The target is ferredoxin:thioredoxin reductase from Myxococcota.

Target sequence: MASEVAKAKVRKFVETYAAKGPYGLYPEAPVVESVIDGLAENLEAHGKLYCPCVPIEDALARGRELVCPCTPHHDDIARQGHCDCSLFAAKDFVVLRRPVVKDGGNGGP

Starting nanobody, numbered sequentially along its chain: QVQLQESGGGLVQPGGSLRLSCAASGSIEDFNLIGWYRQPPGKQREWVATIYRGGFTDYADSVKGRFAISRDNAKNTVYLQMNDLKPEDTAVYYCNALDLYEDSWGQGTQVTVSS

Predicted starting complex, target first:
């Protein structure tokens, strides 16, 4: 488990990166937090923000291409609305889910 | 602690061109993004253009097709070529470089487009 200091550093970077460009964060906060945790673990273990969504040996072998934000994320966001790790997304991206149809919840129609 | 210094601003007539430079005191190769922002008189700072690690570029709609961002890693410098300048491009232009450890800003260079 990564330290809270490492997680906080990664979170600040990820939020700043999203704020400075054409992207936002993936719209599911638990998913974003899971990716941040994985990045922080890789930062502590391997010294860089290696992508937590591929096997670590593959990320180490490809090096800078799989240091977050990874090289493919621009193309992935253009193609599918979000990067493969589900950290960044197009600002208008929404996750399509069946709405909860009842009773005054804030979850939809 | 990378220091950034913008240069190349000045007074230009509408339709003219300028090239801004953002010179860094150290390597720029590993920054995740390097961007240009501008602050028009009396307005909030707004994003203009970004060059990402790996060479991908993106632009605000108001400058797309007129401005081009580029970099020369050997000179630790990022450029903004500004063509077909308009009065609304009048602003102080800032460069910014971001990685995990730094969010560095320059002091700005004034661009004035006046008829």
């Amino acid at each position: 488990m990564a330290s809270e200091v490492a997680k906080a550093k990664v979170r600040k970077f990820v939020e700043t990166y999203a704020a400075k460009g054409p992207y936002g964060l993936y719209p599911e906060a638990p998913v974003v937090e899971s990716v941040i945790d994985g990045l922080a673990e890789n930062l502590e273990a391997h010294g860089k923000l290696y992508c937590p969504c591929v096997p670590i040996e593959d990320a180490l072998a490809r090096g800078r291409e799989l240091v977050c934000p990874c090289t493919p994320h621009h193309d992935d966001i253009a193609r599918q609305g979000h990067c493969d790790c589900s950290l960044f997304a197009a600002k208008d991206f929404v996750v399509l889910r069946r709405p909860v149809v009842k009773d005054g919840g804030n979850g939809g129609p | 602690q990378v220091q950034l210094q913008e240069s190349g601003g000045g007074l230009v007539q509408p339709g003219g061109s300028l090239r801004l430079s953002c010179a860094a005191s150290g390597s720029i190769e590993d920054f995740n993004l390097i961007g240009w922002y501008r602050q028009p008189p009396g307005k909030q700072r707004e994003w203009v253009a970004t060059i990402y690690r790996g060479g991908f570029t993106d632009y605000a709609d108001s400058v797309k097709g007129r401005f081009a961002i580029s970099r020369d890693n050997a000179k630790n410098t990022v450029y903004l070529q500004m063509n077909d300048l308009k009065p609304e491009d009048t602003a102080v232009y800032y460069c910014n470089a971001l990685d995990l450890y730094e969010d560095s800003w320059g002091q700005g260079t004034q661009v004035t487009v006046s008829s």

All structures and binding effects described here are computational predictions rather than experimental measurements.

## Variant 1: positions 99 and 101

Changing D to E at position 99 and Y to D at position 101, both in CDR3, is predicted to weaken binding. E99 loses the marginal contact D99 had with target F13. D101 rests against target K9 and K12 but forms no salt bridge, while binder N96 and L98 stop packing on target K20. Neither substitution can be blamed alone, and the starting design remains the baseline.

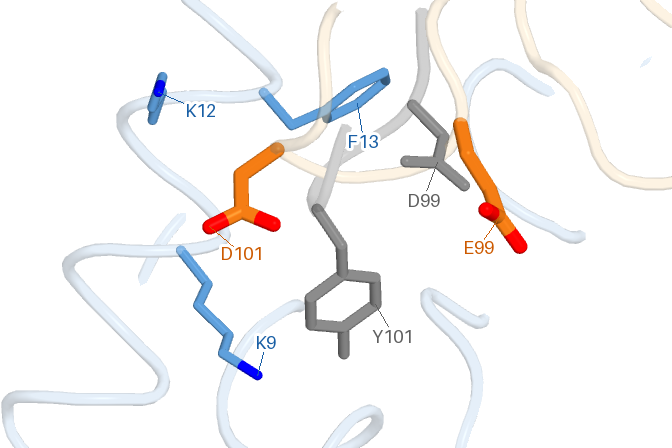
D99E and Y101D near target K9, K12 and F13, with old side chains in gray, new ones in orange and target residues in blue. Here and below, any dashes link polar atoms that lie close in one sampled model; the description keeps to bonds found in a majority of the models.

## Variant 2: position 103

Replacing D with Q at position 103 in CDR3 is computed to be strongly unfavorable. D103 forms a salt bridge with target K20, which neutral glutamine cannot reproduce. The variant cannot be docked with confidence, so its contacts are unknown, but the charge pair appears important. D103 stays.

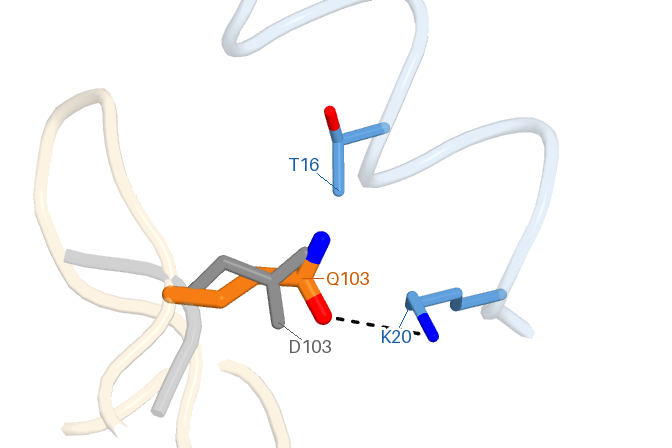
D103Q with target T16 and K20.

## Variant 3: positions 58 and 101

Together, D to N at position 58 in CDR2 and Y to E at position 101 are predicted to strengthen binding. N58 keeps the contact with target P22 and adds a hydrogen bond to target Y23. Where Y101 only grazed the target, E101 forms a salt bridge with its K9. Either gain could contribute, and both substitutions enter the baseline.

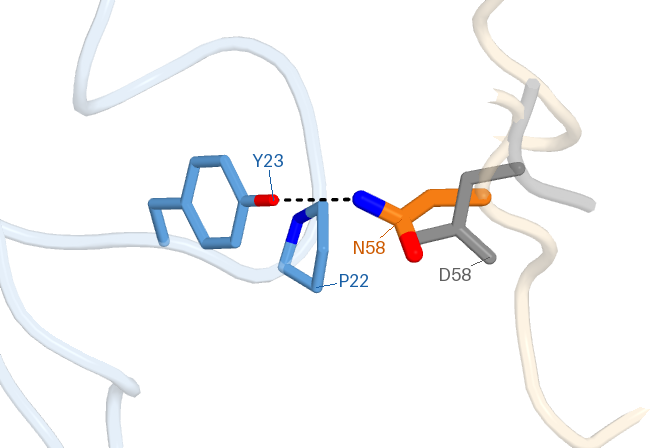
D58N beside target P22 and Y23.

## Variant 4: positions 100 and 101

A large predicted loss of binding follows from L to G at position 100 with E to Y at position 101. L100 lies against target K9, F13, L43 and L49, a largely hydrophobic patch that glycine has no side chain to cover. Y101 packs on target K9 and L43 but gives up the salt bridge. Both losses plausibly matter, and the baseline is unchanged.

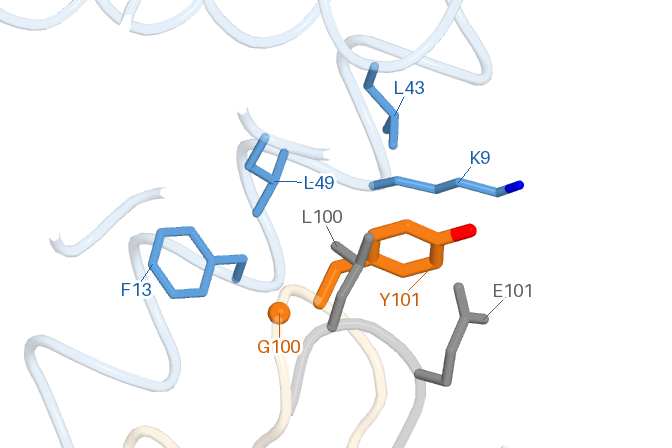
L100G and E101Y with target K9, F13, L43 and L49.

## Variant 5: position 56

Substituting F with D at position 56 in CDR2 is computed to be unfavorable. Both residues touch target H74, but aspartate offers less surface and gains no hydrogen bond here to offset the likely cost of shielding its charge from water. The baseline keeps F56.

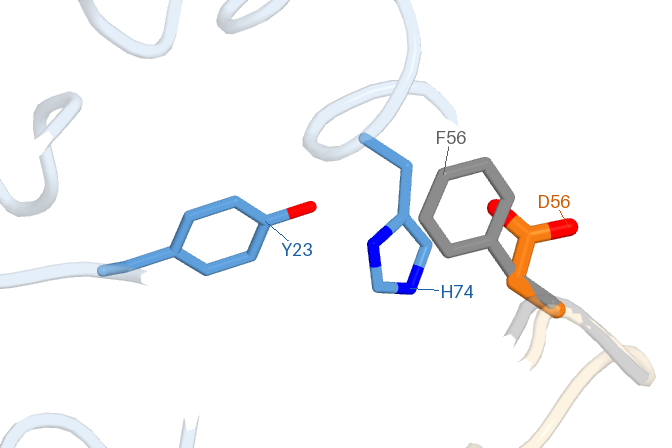
F56D near target Y23 and H74.

## Variant 6: position 52

Y to L at position 52 in CDR2 is predicted to weaken binding sharply. Y52 spans target Y17 and H74, whereas leucine reaches only Y17. Binder L33 and N96 also lose packing on target K20, which suggests that the aromatic ring helps seat the wider interface. Y52 is retained.

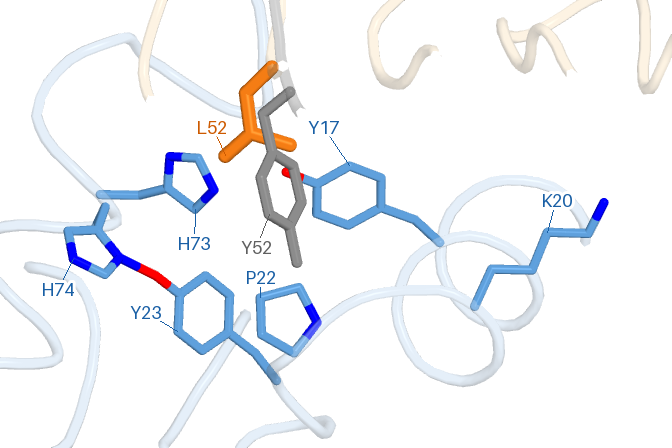
Y52L with target Y17, K20, P22, Y23, H73 and H74.

## Variant 7: position 98

Shortening L to A at position 98 in CDR3 is computed to be highly unfavorable. L98 covers target F13, T16, Y17 and K20 along the face of a helix, while alanine only brushes K20. Binder N32 and L33 lose contacts with that helix too. The missing hydrophobic bulk is the likely cause, and L98 stays.

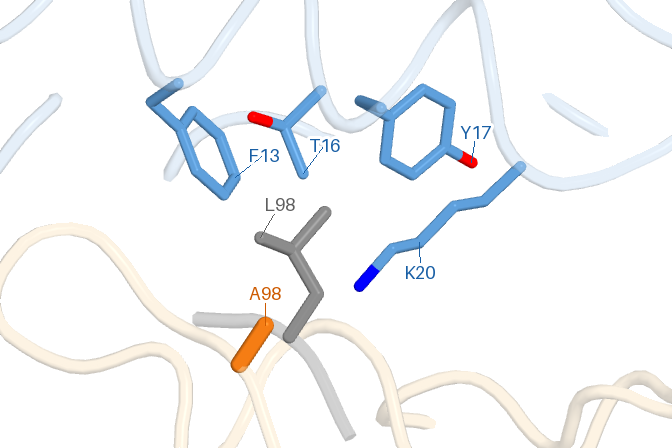
L98A against target F13, T16, Y17 and K20.

## Variant 8: position 32

With N to W at position 32 in CDR1, binding is predicted to weaken greatly. Tryptophan keeps contact with target F13 and P69 but trades target Y17 for L49. Binder framework residue W47 also comes away from target G21 and P22, so the bulky ring may be displacing the nanobody. The substitution is dropped.

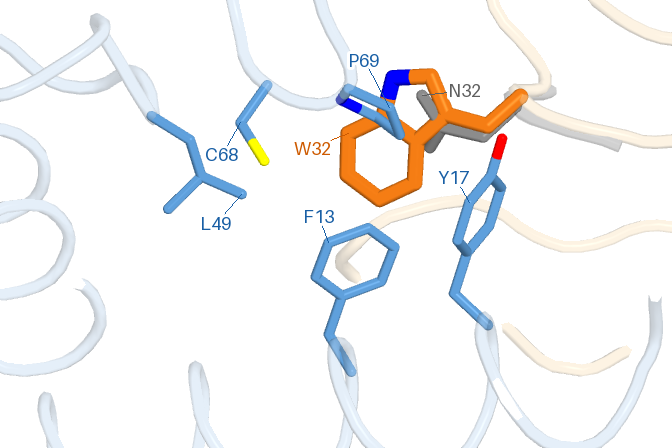
N32W among target F13, Y17, L49, C68 and P69.

## Variant 9: position 100

Enlarging L to W at position 100 is predicted to weaken binding. Tryptophan touches the same target residues as leucine, K9, F13, L43 and L49, so the contacts do not explain the loss. The patch may simply suit leucine's size and shape better. L100 remains.

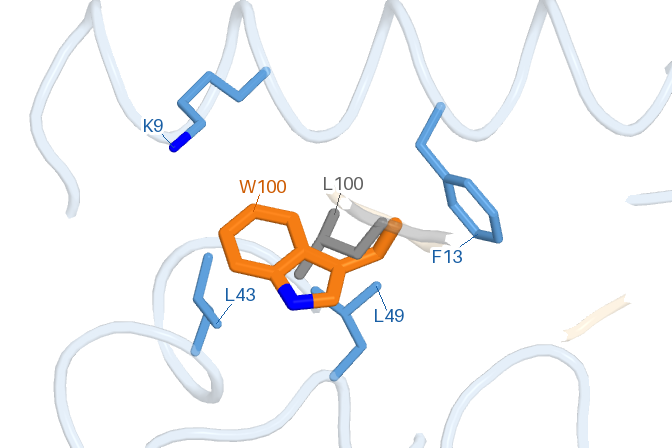
L100W against target K9, F13, L43 and L49.

## Variant 10: position 56

F to L at position 56 leaves predicted binding about the same. Leucine takes over the packing on target H74, suggesting that an aromatic ring is not required. Binder N32 loses contact with target P69, and binder R53 its hydrogen bond to target V67, at no evident net cost. The baseline stands.

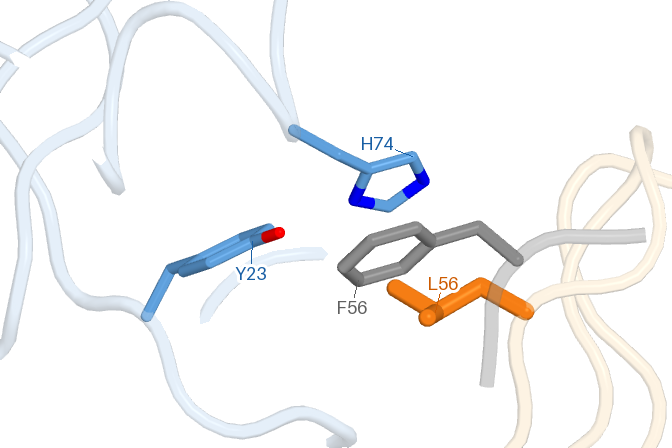
F56L near target Y23 and H74.

## Variant 11: positions 98 and 101

Combining L to K at position 98 with E to W at position 101 is computed to be very unfavorable. The model finds no reliable binding arrangement, so any explanation rests on chemistry. Lysine would bring a positive charge to a hydrophobic site beside target K20, and tryptophan cannot form the salt bridge with target K9. Neither is kept.

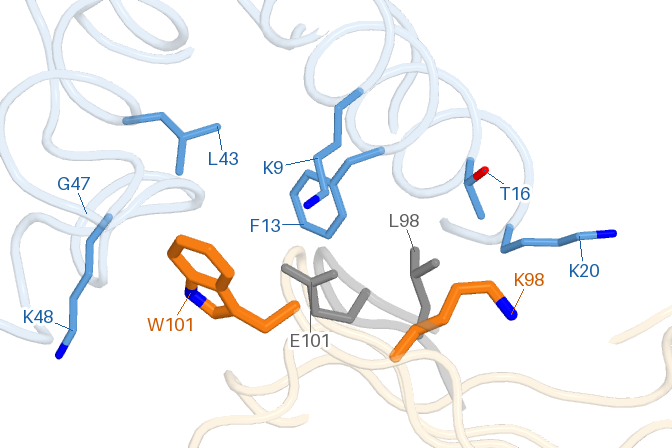
L98K and E101W with target K9, F13, T16, K20, L43, G47 and K48.

## Variant 12: position 53

Exchanging R for S at position 53 in CDR2 is predicted to strengthen binding. R53 hydrogen bonds to the backbone of target V67 and P69, but holds its positive charge close to target R64. Serine makes little contact, so relief of that repulsion may outweigh the lost bonds.

CDR1 also resettles. Binder N32 gains a hydrogen bond to the backbone of target C68 while leaving Y17 and P69, and binder L33 leaves target K20 and gains F13 and P69. S53 joins the baseline.

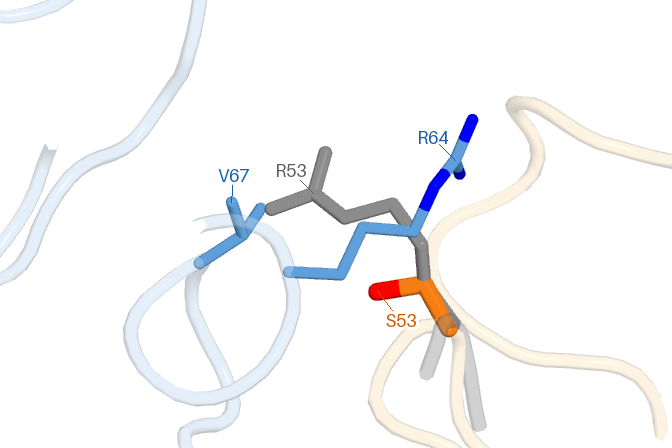
R53S near target R64 and V67.

## Variant 13: positions 56 and 58

F to H at position 56 with N to D at position 58 is computed to be roughly neutral. H56 keeps the packing on target H74 and adds a hydrogen bond to target T71. D58 preserves the bond to target Y23 and also touches H74. These added contacts bring no clear benefit, and the baseline holds.

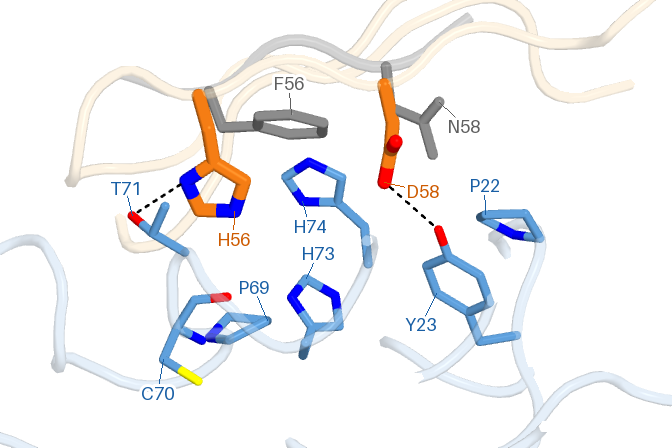
F56H and N58D with target P22, Y23, P69, C70, T71, H73 and H74.

## Variant 14: positions 54 and 98

Predicted binding falls steeply with G to T at position 54 in CDR2 and L to N at position 98. T54 packs on target R64, which glycine scarcely reached, but binder E29 loses its salt bridge to that residue. N98 hydrogen bonds to target K20 yet abandons T16 and Y17, and binder Y52 loses target Y17 as well. The result fits a need for hydrophobic bulk at position 98, although T54 may share the blame. Both are discarded.

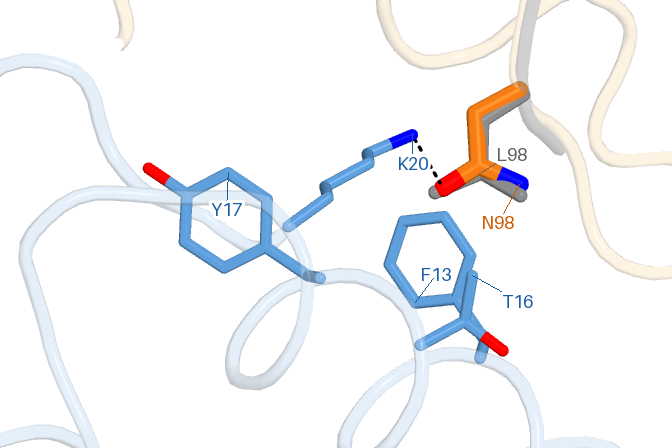
L98N against target F13, T16, Y17 and K20.

## Variant 15: position 30

Changing D to N at position 30 in CDR1 makes little difference to predicted binding. D30 forms salt bridges with target K48 and R64, which asparagine hardly contacts, and binder R71 now lies near the like charge of R64. The contacts do not explain this tolerance, though exposed salt bridges often contribute little. D30 stays in the baseline.

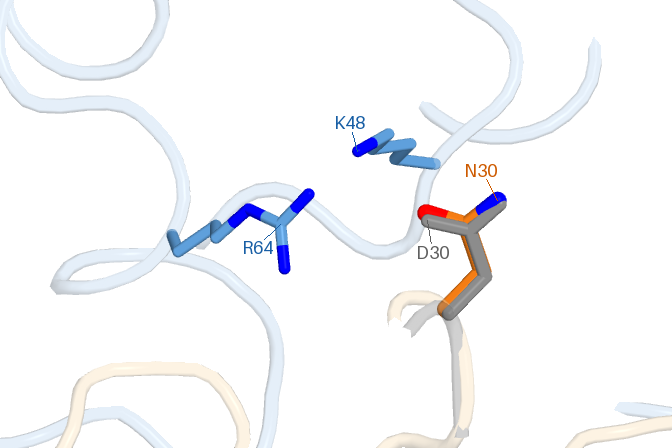
D30N near target K48 and R64.

## Variant 16: position 58

On its own, N to D at position 58 is computed to be essentially neutral. Both residues hydrogen bond to target Y23, and aspartate adds contact with target H74. This hints that E101 supplied the gain in variant 3, although the baseline has since changed. N58 is retained.

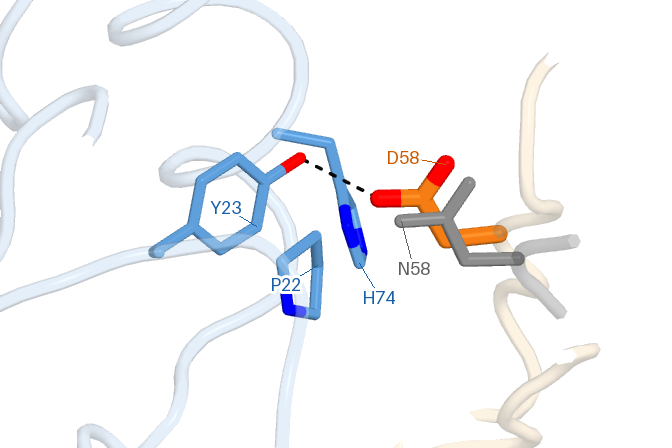
N58D with target P22, Y23 and H74.

## Variant 17: position 56

F to D at position 56, now alongside S53, is predicted to strengthen binding. Where F56 only packed on target H74, D56 both packs against and hydrogen bonds to target T71 and H74. The same substitution was computed to be unfavorable in variant 5, and the two backgrounds differ only at position 53. Removing the arginine plausibly lets CDR2 settle where aspartate can make these bonds. D56 is carried forward.

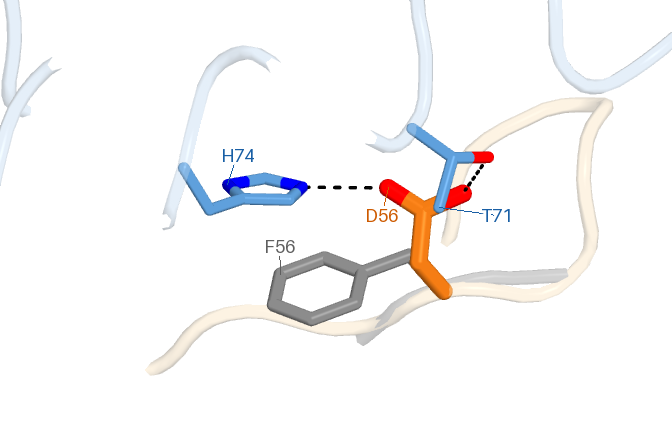
F56D beside target T71 and H74.

## The resulting design

The best design carries R to S at position 53, F to D at 56, D to N at 58 and Y to E at 101. It is predicted to bind much more strongly than the starting nanobody, with a confidently modelled interface.

Final sequence: QVQLQESGGGLVQPGGSLRLSCAASGSIEDFNLIGWYRQPPGKQREWVATIYSGGDTNYADSVKGRFAISRDNAKNTVYLQMNDLKPEDTAVYYCNALDLEEDSWGQGTQVTVSS

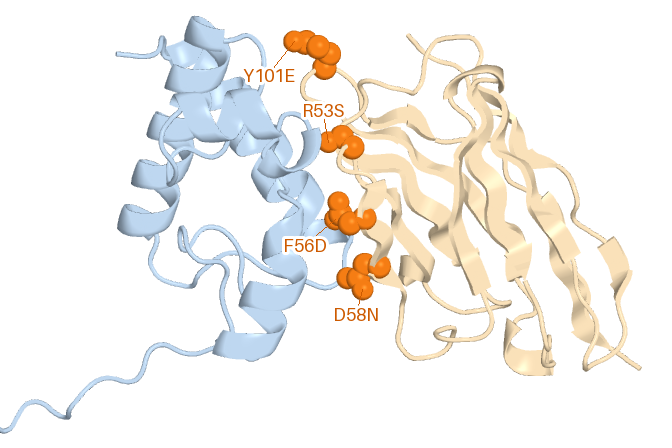
The final complex, with the target in pale blue, the binder in pale orange and side chains that differ from the start as orange spheres.

## What the target favors

The predictions favor a hydrophobic center, with binder L98 on target F13, T16 and Y17, binder L100 on the patch around target F13, L43 and L49, and aromatic binder Y52 bridging target Y17 and H74. Around it, they favor acidic side chains facing the target's lysines: D103 for K20 and, less firmly established, E101 for K9.

In CDR2, the models prefer a small, uncharged serine at position 53 and, once that is present, aspartate at 56 to hydrogen bond with target T71 and H74. Binder positions 30 and 58 accept either D or N.

The predictions argue against shrinking the side chains at binder positions 52 and 98, placing tryptophan at 32 or 100, removing the charge at 103, or setting a positive side chain at 53 beside target R64.